# A minibinder against 4-hydroxy-tetrahydrodipicolinate synthase

The surface we are looking at is a patch of helices and neighbouring loops, with the edge of a strand alongside, where aromatic rings and prolines lie among charged side chains. It belongs to bacterial 4-hydroxy-tetrahydrodipicolinate synthase, an enzyme of lysine biosynthesis. All the structures here are predictions, and every effect on binding is computed from them rather than measured.

Target sequence: MNDRLAGIYAASITPVDEDGRVDVPRLLGHLRWLLQRGCHGVAVFGTTGEATSFPVAERRRALEAVVEAGIDPQRLMVGVGCTNRDDTLELARHARGLGVADLLILPPFFYKNVPDEGLYRAFAEVLDGLDDGARLVLYHIPQVSGVPVTFPVIERLRRRDPVRVAGIKDSSGDLGHTLRLIDSFPGLAVFSGSDRHLLDNLRRGGAGVITAGNNLVADWSRRVWDAHRAGRAAEAESWMTKVATVRAILESRPVVSALKAVLAAGRGDPALERVRPPLVELPASAREELLAELDAAGFSYEPADFTAVAD

Starting binder, a helical protein of 66 residues: HPRIDRAIARLQSLLRAEQNSPNSSKGRISELEFQIRKLKELREEFASGEATEAEVQKLLNTASSL

Folding the sequences together gives this model.
């Protein structure tokens, strides 16, 4: 068994049904497709997963159903960060009870400008409520959360528990910040939340990526990963360019709605477009432009099959 | 110590500028303070023979990226 927290992860979208609930059959199909397309793991109920649009009960119901349907909980990373400790622990303990080790955790995010001591205590209370098998992945996305996960907080958490404070997802979009995290915290699994940073992350010894773009191009990201590990630098850079091009196309639109539009078109399934307010589905003309740009960039819905590759 | 001392002085100047900025970033202030402390610790470790030149260069490279 590979104990290292690392790989190509998609920050999975979450299909929504007509009643505004998680569409478990479509979610399950998407997770299987992501794993077949080359993801080492999938992150559910992150930012791209519209986690804050669903109550705790829905997030629990959907996760339980996915695991009971046979998705390997060791290939899941589950977003559990809420504005209060008790909801965070409820989600985290539920995921742990299903065999999910990897817990993606936002800082409490309603209050801004909190001192590092307060943020440290918030994470420490979550750690103290979890069993020894839990692996916390801290989630740094300050342009959305308004609350940075600072270097002193990371350092204090690592000193408290270097085994269970296992990683960080850096979605700041700042490559320099990601590389300084890798250099500053040996043993911490540093994931980039930006598709563009995959190869630079790997070259510095980071853990890989957890990205929205991997909902579409996980196979290309996996080829970057495989080429890098094989020492084929030119091949890795060529695939990295293709990944970066698709990410740039997605970034010019609301990313969640864009991803769902592309997946709906590729599967012939308009129901996949549904989002919950305040998000809004792409207008038909914007969808058509998006699909044309992706086609021009060489995107294909037909995945390479990575199910036979141990990595 | 001259390369480490210069790095500390540079980061202290950046820290003062950020602290005095009307649009200061908590994250940047916290990181500057962290890296200054690590450089000061490295300076002591290098003086005692407990740190290698490679370790010094790695932290200097980190500091220069700020």
């Amino acid at each position: 068994m590979n104990d290292r927290l690392a790989g190509i992860y998609a920050a999975s979208i979450t299909p929504v049904d007509e009643d505004g609930r998680v569409d478990v059959p479509r979610l399950l199909g998407h997770l299987r497709w992501l794993l077949q397309r080359g993801c080492h793991g999938v992150a559910v109920f992150g930012t791209t997963g519209e986690a804050t649009s669903f109550p705790v009960a829905e997030r629990r119901r959907a996760l339980e159903a996915v695991v009971e349907a046979g998705i390997d909980p060791q290939r899941l990373m589950v977003g559990v960060g809420c504005t209060n400790r008790d909801d965070t622990l409820e989600l985290a303990r539920h995921a742990r009870g299903l065999g999910v080790a990897d817990l993606l955790i936002l800082p409490p995010f309603f209050y801004k400008n909190v001192p590092d001591e307060g943020l440290y205590r918030a994470f420490a209370e979550v750690l103290d409520g979890l069993d020894d098998g839990a692996r916390l992945v801290l989630y740094h996305i300050p342009q959305v959360s308004g609350v940075p996960v600072t270097f002193p907080v990371i350092e204090r958490l690592r000193r408290r528990d270097p085994v269970r404070v296992a990683g960080i997802k850096d979605s700041s979009g700042d490559l320099g910040h990601t590389l300084r995290l890798i250099d500053s915290f040996p043993g911490l699994a540093v994931f980039s939340g930006s598709d563009r940073h995959l190869l630079d992350n790997l070259r510095r010894g980071g853990a890989g990526v957890i990205t929205a773009g991997n909902n579409l191009v996980a196979d290309w990201s996996r080829r970057v990963w495989d080429a890098h590990r094989a020492g084929r630098a030119a091949e890795a850079e060529s695939w990295m360019t293709k990944v970066a091009t698709v990410r740039a196309i997605l970034e010019s639109r609301p990313v969640v709605s864009a991803l769902k539009a592309v997946l709906a078109a590729g599967r012939g399934d308009p129901a996949l477009e549904r989002v919950r307010p305040p998000l809004v589905e792409l207008p038909a003309s914007a969808r058509e432009e998006l699909l044309a740009e992706l086609d021009a960039a060489g995107f294909s819905y037909e995945p390479a099959d990575f199910t036979a590759v141990a990595d | 110590h001259p390369r480490i001392d210069r790095a500390i002085a540079r980061l202290q100047s950046l820290l003062r500028a950020e602290q005095n900025s009307p649009n200061s970033s908590k994250g940047r202030i916290s990181e500057l303070e962290f890296q200054i402390r690590k450089l000061k610790e490295l300076r002591e470790e290098f003086a005692s023979g407990e740190a290698t030149e490679a370790e010094v260069q790695k932290l200097l490279n980190t500091a220069s990226s700020l």

At the start, the binder's second helix crosses the target's Phe151, Pro152 and Glu155, while its third lies by the target's Arg180 and Asp183. Mutations always refer to the binder. We compare each variant with the reference, the best design up to that point.

## The second helix and the tail

We begin with G27Y, Q35F and L66F, and predicted binding is stronger. Gly27 only grazed the target, whereas tyrosine reaches its His140, Pro148 and His177. Gln35 gives up a hydrogen bond to the target's Ser184, and the new phenylalanine lies against Phe151 and Arg180. Phe66 rests on Arg180, as leucine did. The added ring surface plausibly outweighs the lost polar contacts, including those of the binder's Lys26 with Val114 and Asp116, though we cannot divide the credit. This variant becomes the reference.

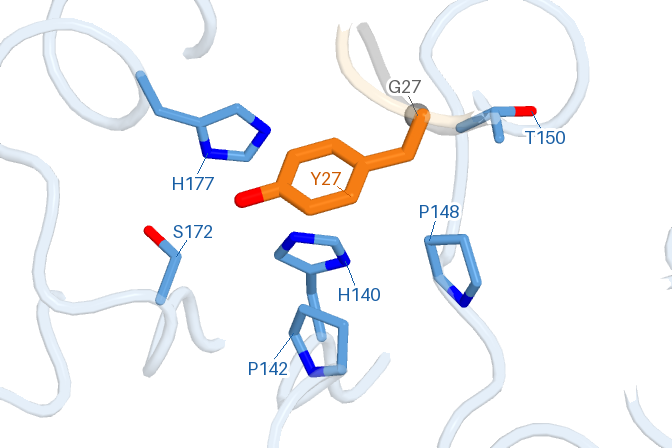
G27Y near the target's His140, Pro148 and His177, with the old side chain in gray, the new one in orange and target residues in blue. These views use one predicted model apiece and draw its polar contacts as dashes; the text counts only contacts that most of the models share.

With K26Y and E31R, predicted affinity is far lower, and the binder has no reliable placement. In the reference, Lys26 hydrogen-bonds to the target's Asn113, and Glu31 touches Phe151 while forming a salt bridge with Arg180. Arginine at 31 would face a like charge, a plausible cause, although the tyrosine may contribute. We keep the reference.

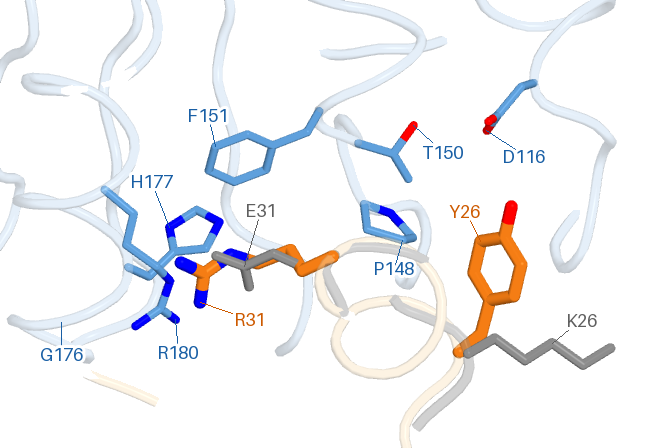
E31R and K26Y, laid onto the earlier design's pose, with the target's Asp116, Phe151 and Arg180.

The combination Y27N, F34M and F35S is strongly disfavored by the calculation, again without a trustworthy pose. All the rings removed were touching the target, with Phe34 covering Phe151, Pro152 and Glu155. Smaller or more flexible side chains presumably cannot replace that broad nonpolar surface.

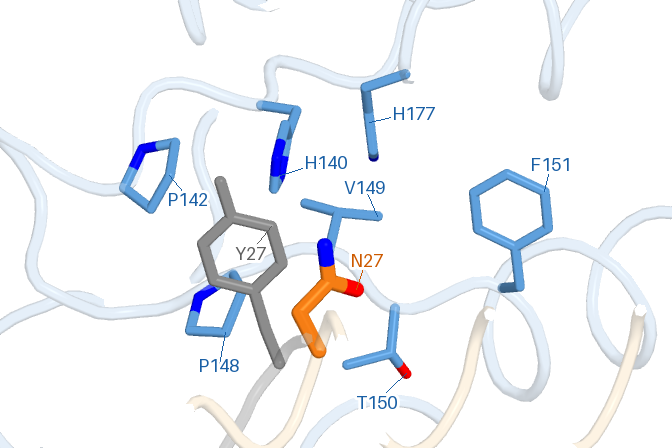
Y27N beside the target's His140, Pro148 and His177.

Pair F35L with R37M, and predicted binding is much weaker, with no dependable complex to inspect. Leucine lacks the flat face that Phe35 offers to the target's Phe151 and Arg180, and methionine cannot make Arg37's salt bridge to Glu155. Either loss could matter.

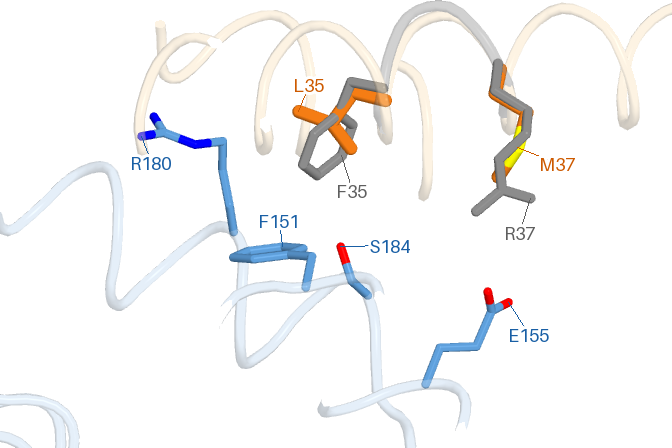
F35L and R37M with the target's Phe151, Glu155 and Arg180.

For F35R and K38I, predicted affinity also falls a long way, and the pose is uncertain. Arginine would bring positive charge beside the target's Arg180. Isoleucine would spare Lys38's proximity to the like-charged Arg159, but forfeit its salt bridge to Glu155. The reference is unchanged.

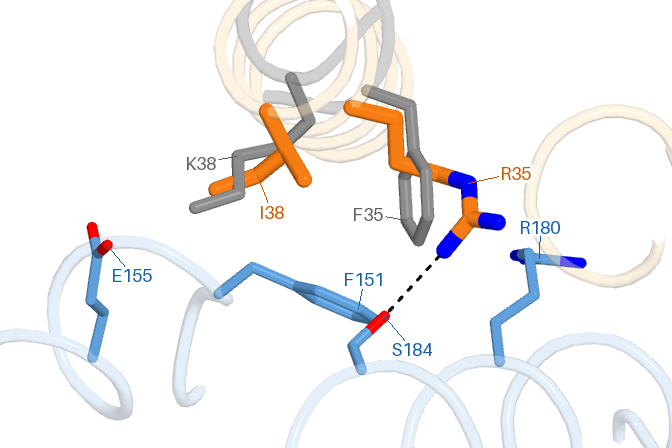
F35R and K38I with the target's Phe151, Glu155 and Arg180.

## The rim around Arg180 and Asp183

Turning to the third helix, K58Q with S65D is disfavored by the calculation. Position 58 only brushes the target's Asp183 before and after. Ser65 hydrogen-bonds to Arg180 through both backbone and side chain, but with aspartate only the backbone bond survives. An acid near an arginine does not guarantee a salt bridge, and the hydroxyl may simply fit better.

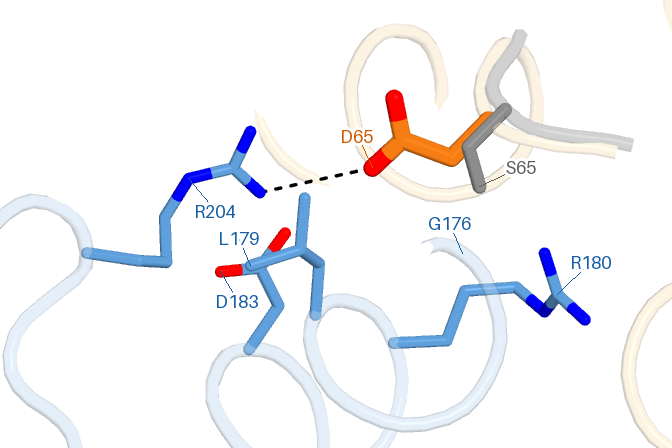
S65D near the target's Leu179, Arg180 and Asp183.

Next come E31D, F34Q and T62S, for which predicted binding is far weaker and no convincing pose emerges. Aspartate keeps Glu31's charge but shortens its reach toward the target's Arg180, and glutamine replaces a ring with a polar amide. Serine lacks the methyl group of Thr62, which nestles against Arg180 and Asp183 and hydrogen-bonds to the latter. We cannot separate these effects.

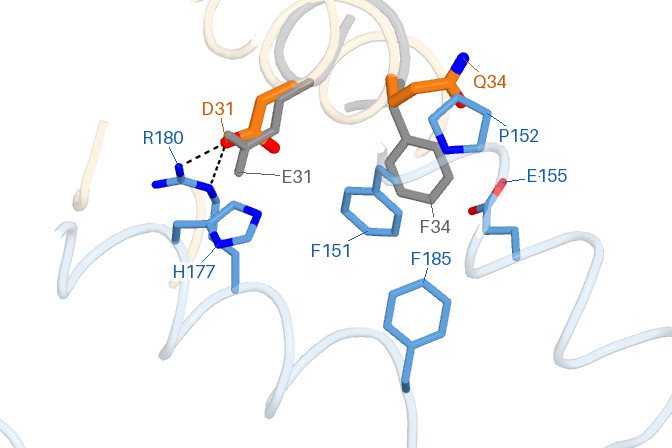
F34Q and E31D with the target's Phe151, Pro152, Glu155 and Arg180.

F34L together with K58E gives much lower predicted affinity. Leucine holds on to the target's Phe151 but loses Pro152 and Glu155, and the binder's Arg37 loses its salt bridge too. Glu58 makes no lasting contact where lysine skimmed Asp183. Position 34 seems to need more than hydrophobicity, though the charge reversal near an aspartate could also cost something.

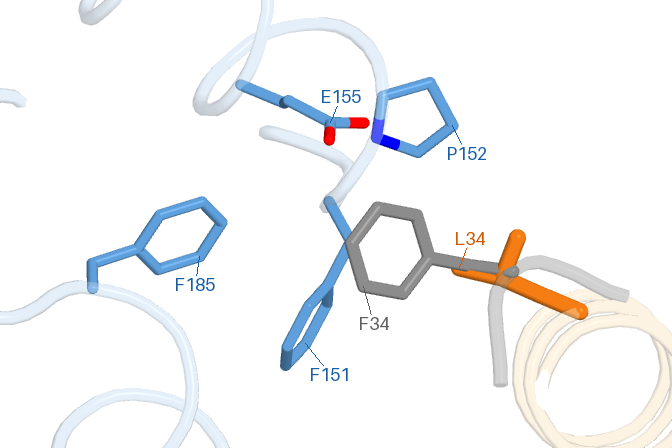
F34L against the target's Phe151, Pro152, Glu155 and Phe185.

## The first helix and the start of the second

With A17E and K26P, predicted binding is essentially unchanged. Position 17 stays clear of the target either way, and proline drops Lys26's hydrogen bond to the target's Asn113. That bond appears dispensable, but with nothing gained we retain the reference.

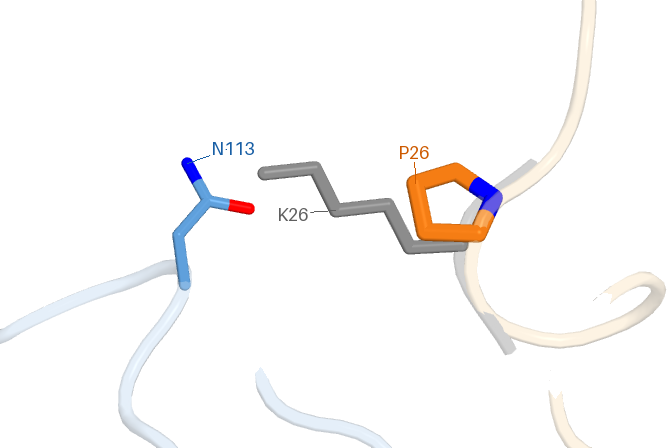
K26P near the target's Asn113.

## Around Phe151 and Arg180

Introducing E31Q and F35Q lowers predicted affinity. Gln31 has no salt bridge and only glances off the target's His177 and Arg180, while Gln35 makes no persistent contact. Both positions lose Phe151. Neutral amides appear to be poor substitutes for this pairing of an acid and a ring.

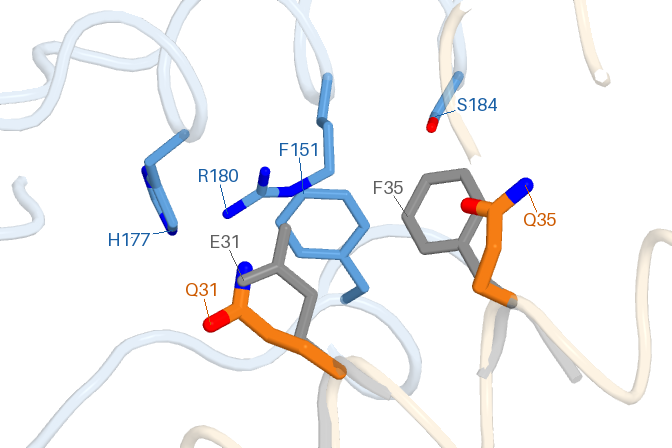
E31Q and F35Q with the target's Phe151, His177 and Arg180.

The calculation heavily disfavors R28W with F66D. Tryptophan replaces a like-charge encounter with the target's Arg180 by direct contact, and Asp66 adds a salt bridge to the same arginine. Both sound helpful, but the binder's Ser65 loses its hydrogen bonds to Arg180. Disturbing that arrangement may cost more than the new contacts repay.

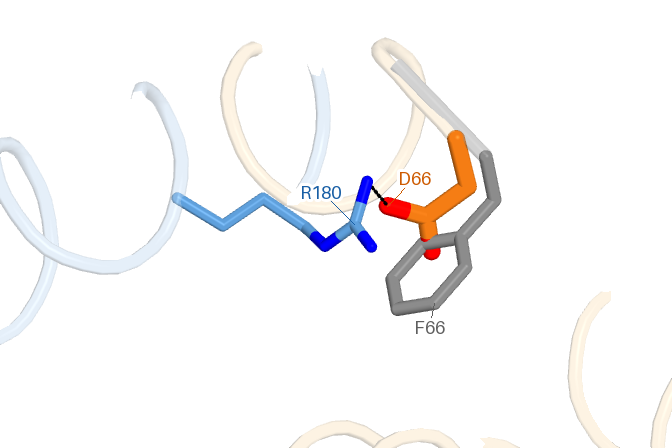
F66D beside the target's Arg180.

For E31L and R37H, predicted binding is far weaker. Leucine still touches the target's Phe151 but cannot pair with Arg180, and histidine no longer engages Glu155. The backbone hydrogen bond from the binder's Ser65 goes as well. Nonpolar contact alone seems not to replace the salt bridges, so the reference stands.

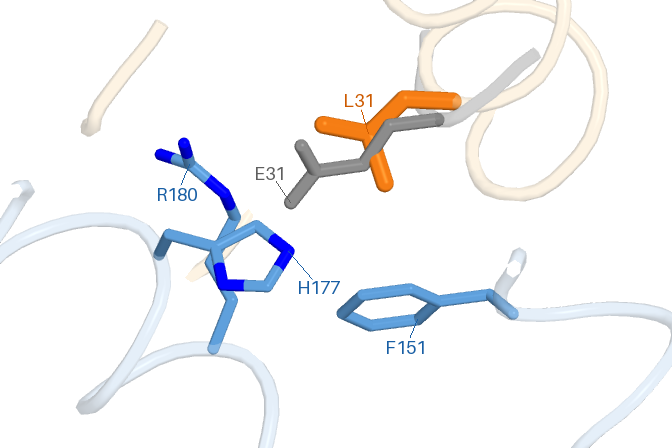
E31L with the target's Phe151, His177 and Arg180.

## The pocket by Glu155 and the edge by Leu179

Now take F34W and A63T, which raise predicted affinity. Tryptophan keeps phenylalanine's contacts with the target's Phe151, Pro152 and Glu155, extends to Ser184 and Phe185, and hydrogen-bonds to Glu155. An indole suits such a place, offering a wide ring and an NH donor together. Position 63 has no stable target contact before or after, so tryptophan is the likelier cause. Both mutations enter the reference.

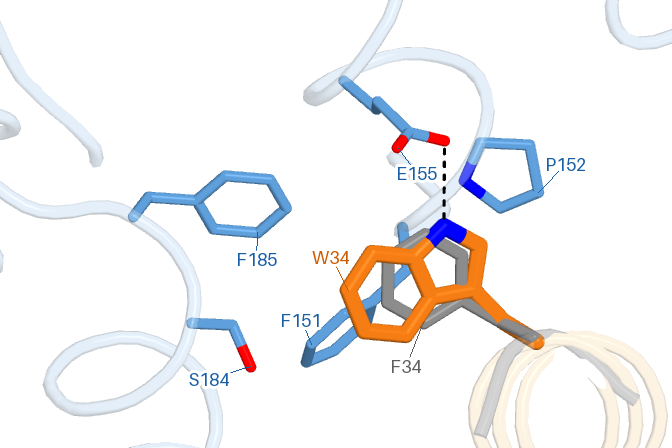
F34W among the target's Phe151, Pro152, Glu155, Ser184 and Phe185.

K26S with S65T is favored by the calculation. Ser26 trades the bond to the target's Asn113 for a faint touch on Pro148. Threonine preserves serine's hydrogen bonds to Arg180 and adds contact with Leu179, probably through its methyl group. The binder's Glu31 also settles against Arg180. We carry both mutations forward.

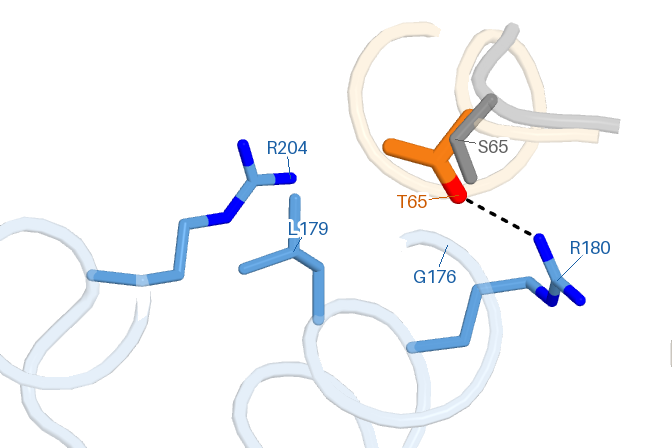
S65T beside the target's Leu179 and Arg180.

With W34F and F35L, predicted binding is weaker. Phe34 loses the target's Ser184 and the hydrogen bond to Glu155, while Leu35 keeps Arg180 but loses Phe151. Each smaller side chain covers less of the target, which may explain the decline.

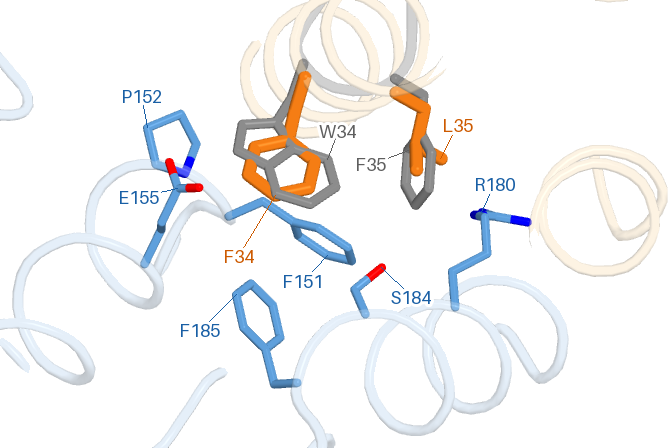
W34F and F35L with the target's Phe151, Glu155, Arg180 and Ser184.

Combining E31W, F35L and K38E makes predicted affinity far lower and leaves the binder's placement unresolved. The mutations remove the acid that pairs with the target's Arg180, take away the ring beside it, and put a negative charge where lysine paired with Glu155. Mismatched charge is a reasonable suspect, and we keep the reference.

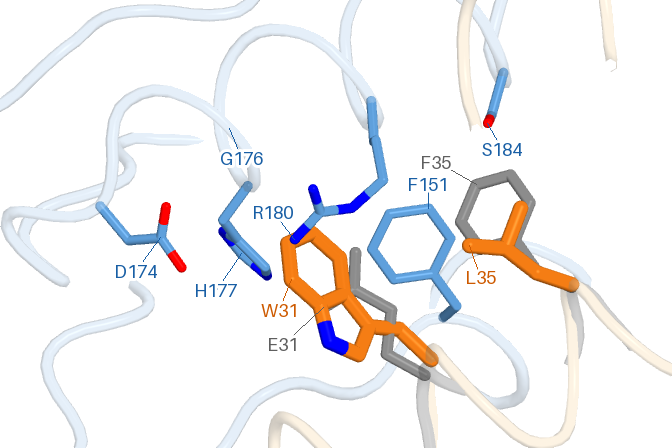
E31W and F35L, laid onto the earlier design's pose, with the target's Phe151, His177 and Arg180.

## The whole interface

The best design carries K26S, G27Y, F34W, Q35F, A63T, S65T and L66F. Its predicted binding is far stronger than that of the start, and its interface is modelled with confidence.

Final sequence: HPRIDRAIARLQSLLRAEQNSPNSSSYRISELEWFIRKLKELREEFASGEATEAEVQKLLNTTSTF

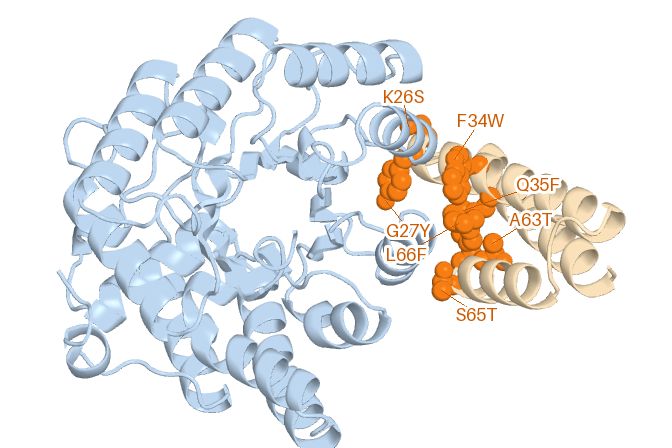
The final complex, with the target in pale blue, the binder in pale orange and side chains that differ from the start as orange spheres.

So what does this target want? The predictions favor aromatic side chains along the binder's second helix: tyrosine at 27 against the target's His140, Pro142 and Pro148, tryptophan at 34 over Phe151, Pro152 and Phe185 with a hydrogen bond to Glu155, and phenylalanine at 35 against Phe151 and Arg180.

Around those rings they favor complementary charges, with the binder's Glu31 facing Arg180, its Arg37 and Lys38 facing Glu155, and its Arg28 pairing with Asp174 in the final model. Toward the binder's end, they favor threonines at 62 and 65, which combine hydrogen bonding with nonpolar contact, and a hydrophobic residue at 66 against Arg180. Position 26 looks comparatively tolerant.

Because mutations came in groups, each individual preference is an inference. Taken together, the predictions argue against shrinking the rings, replacing Glu31, removing the positive charges by Glu155, or placing aspartate at 65 or 66 merely because the target's Arg180 is near.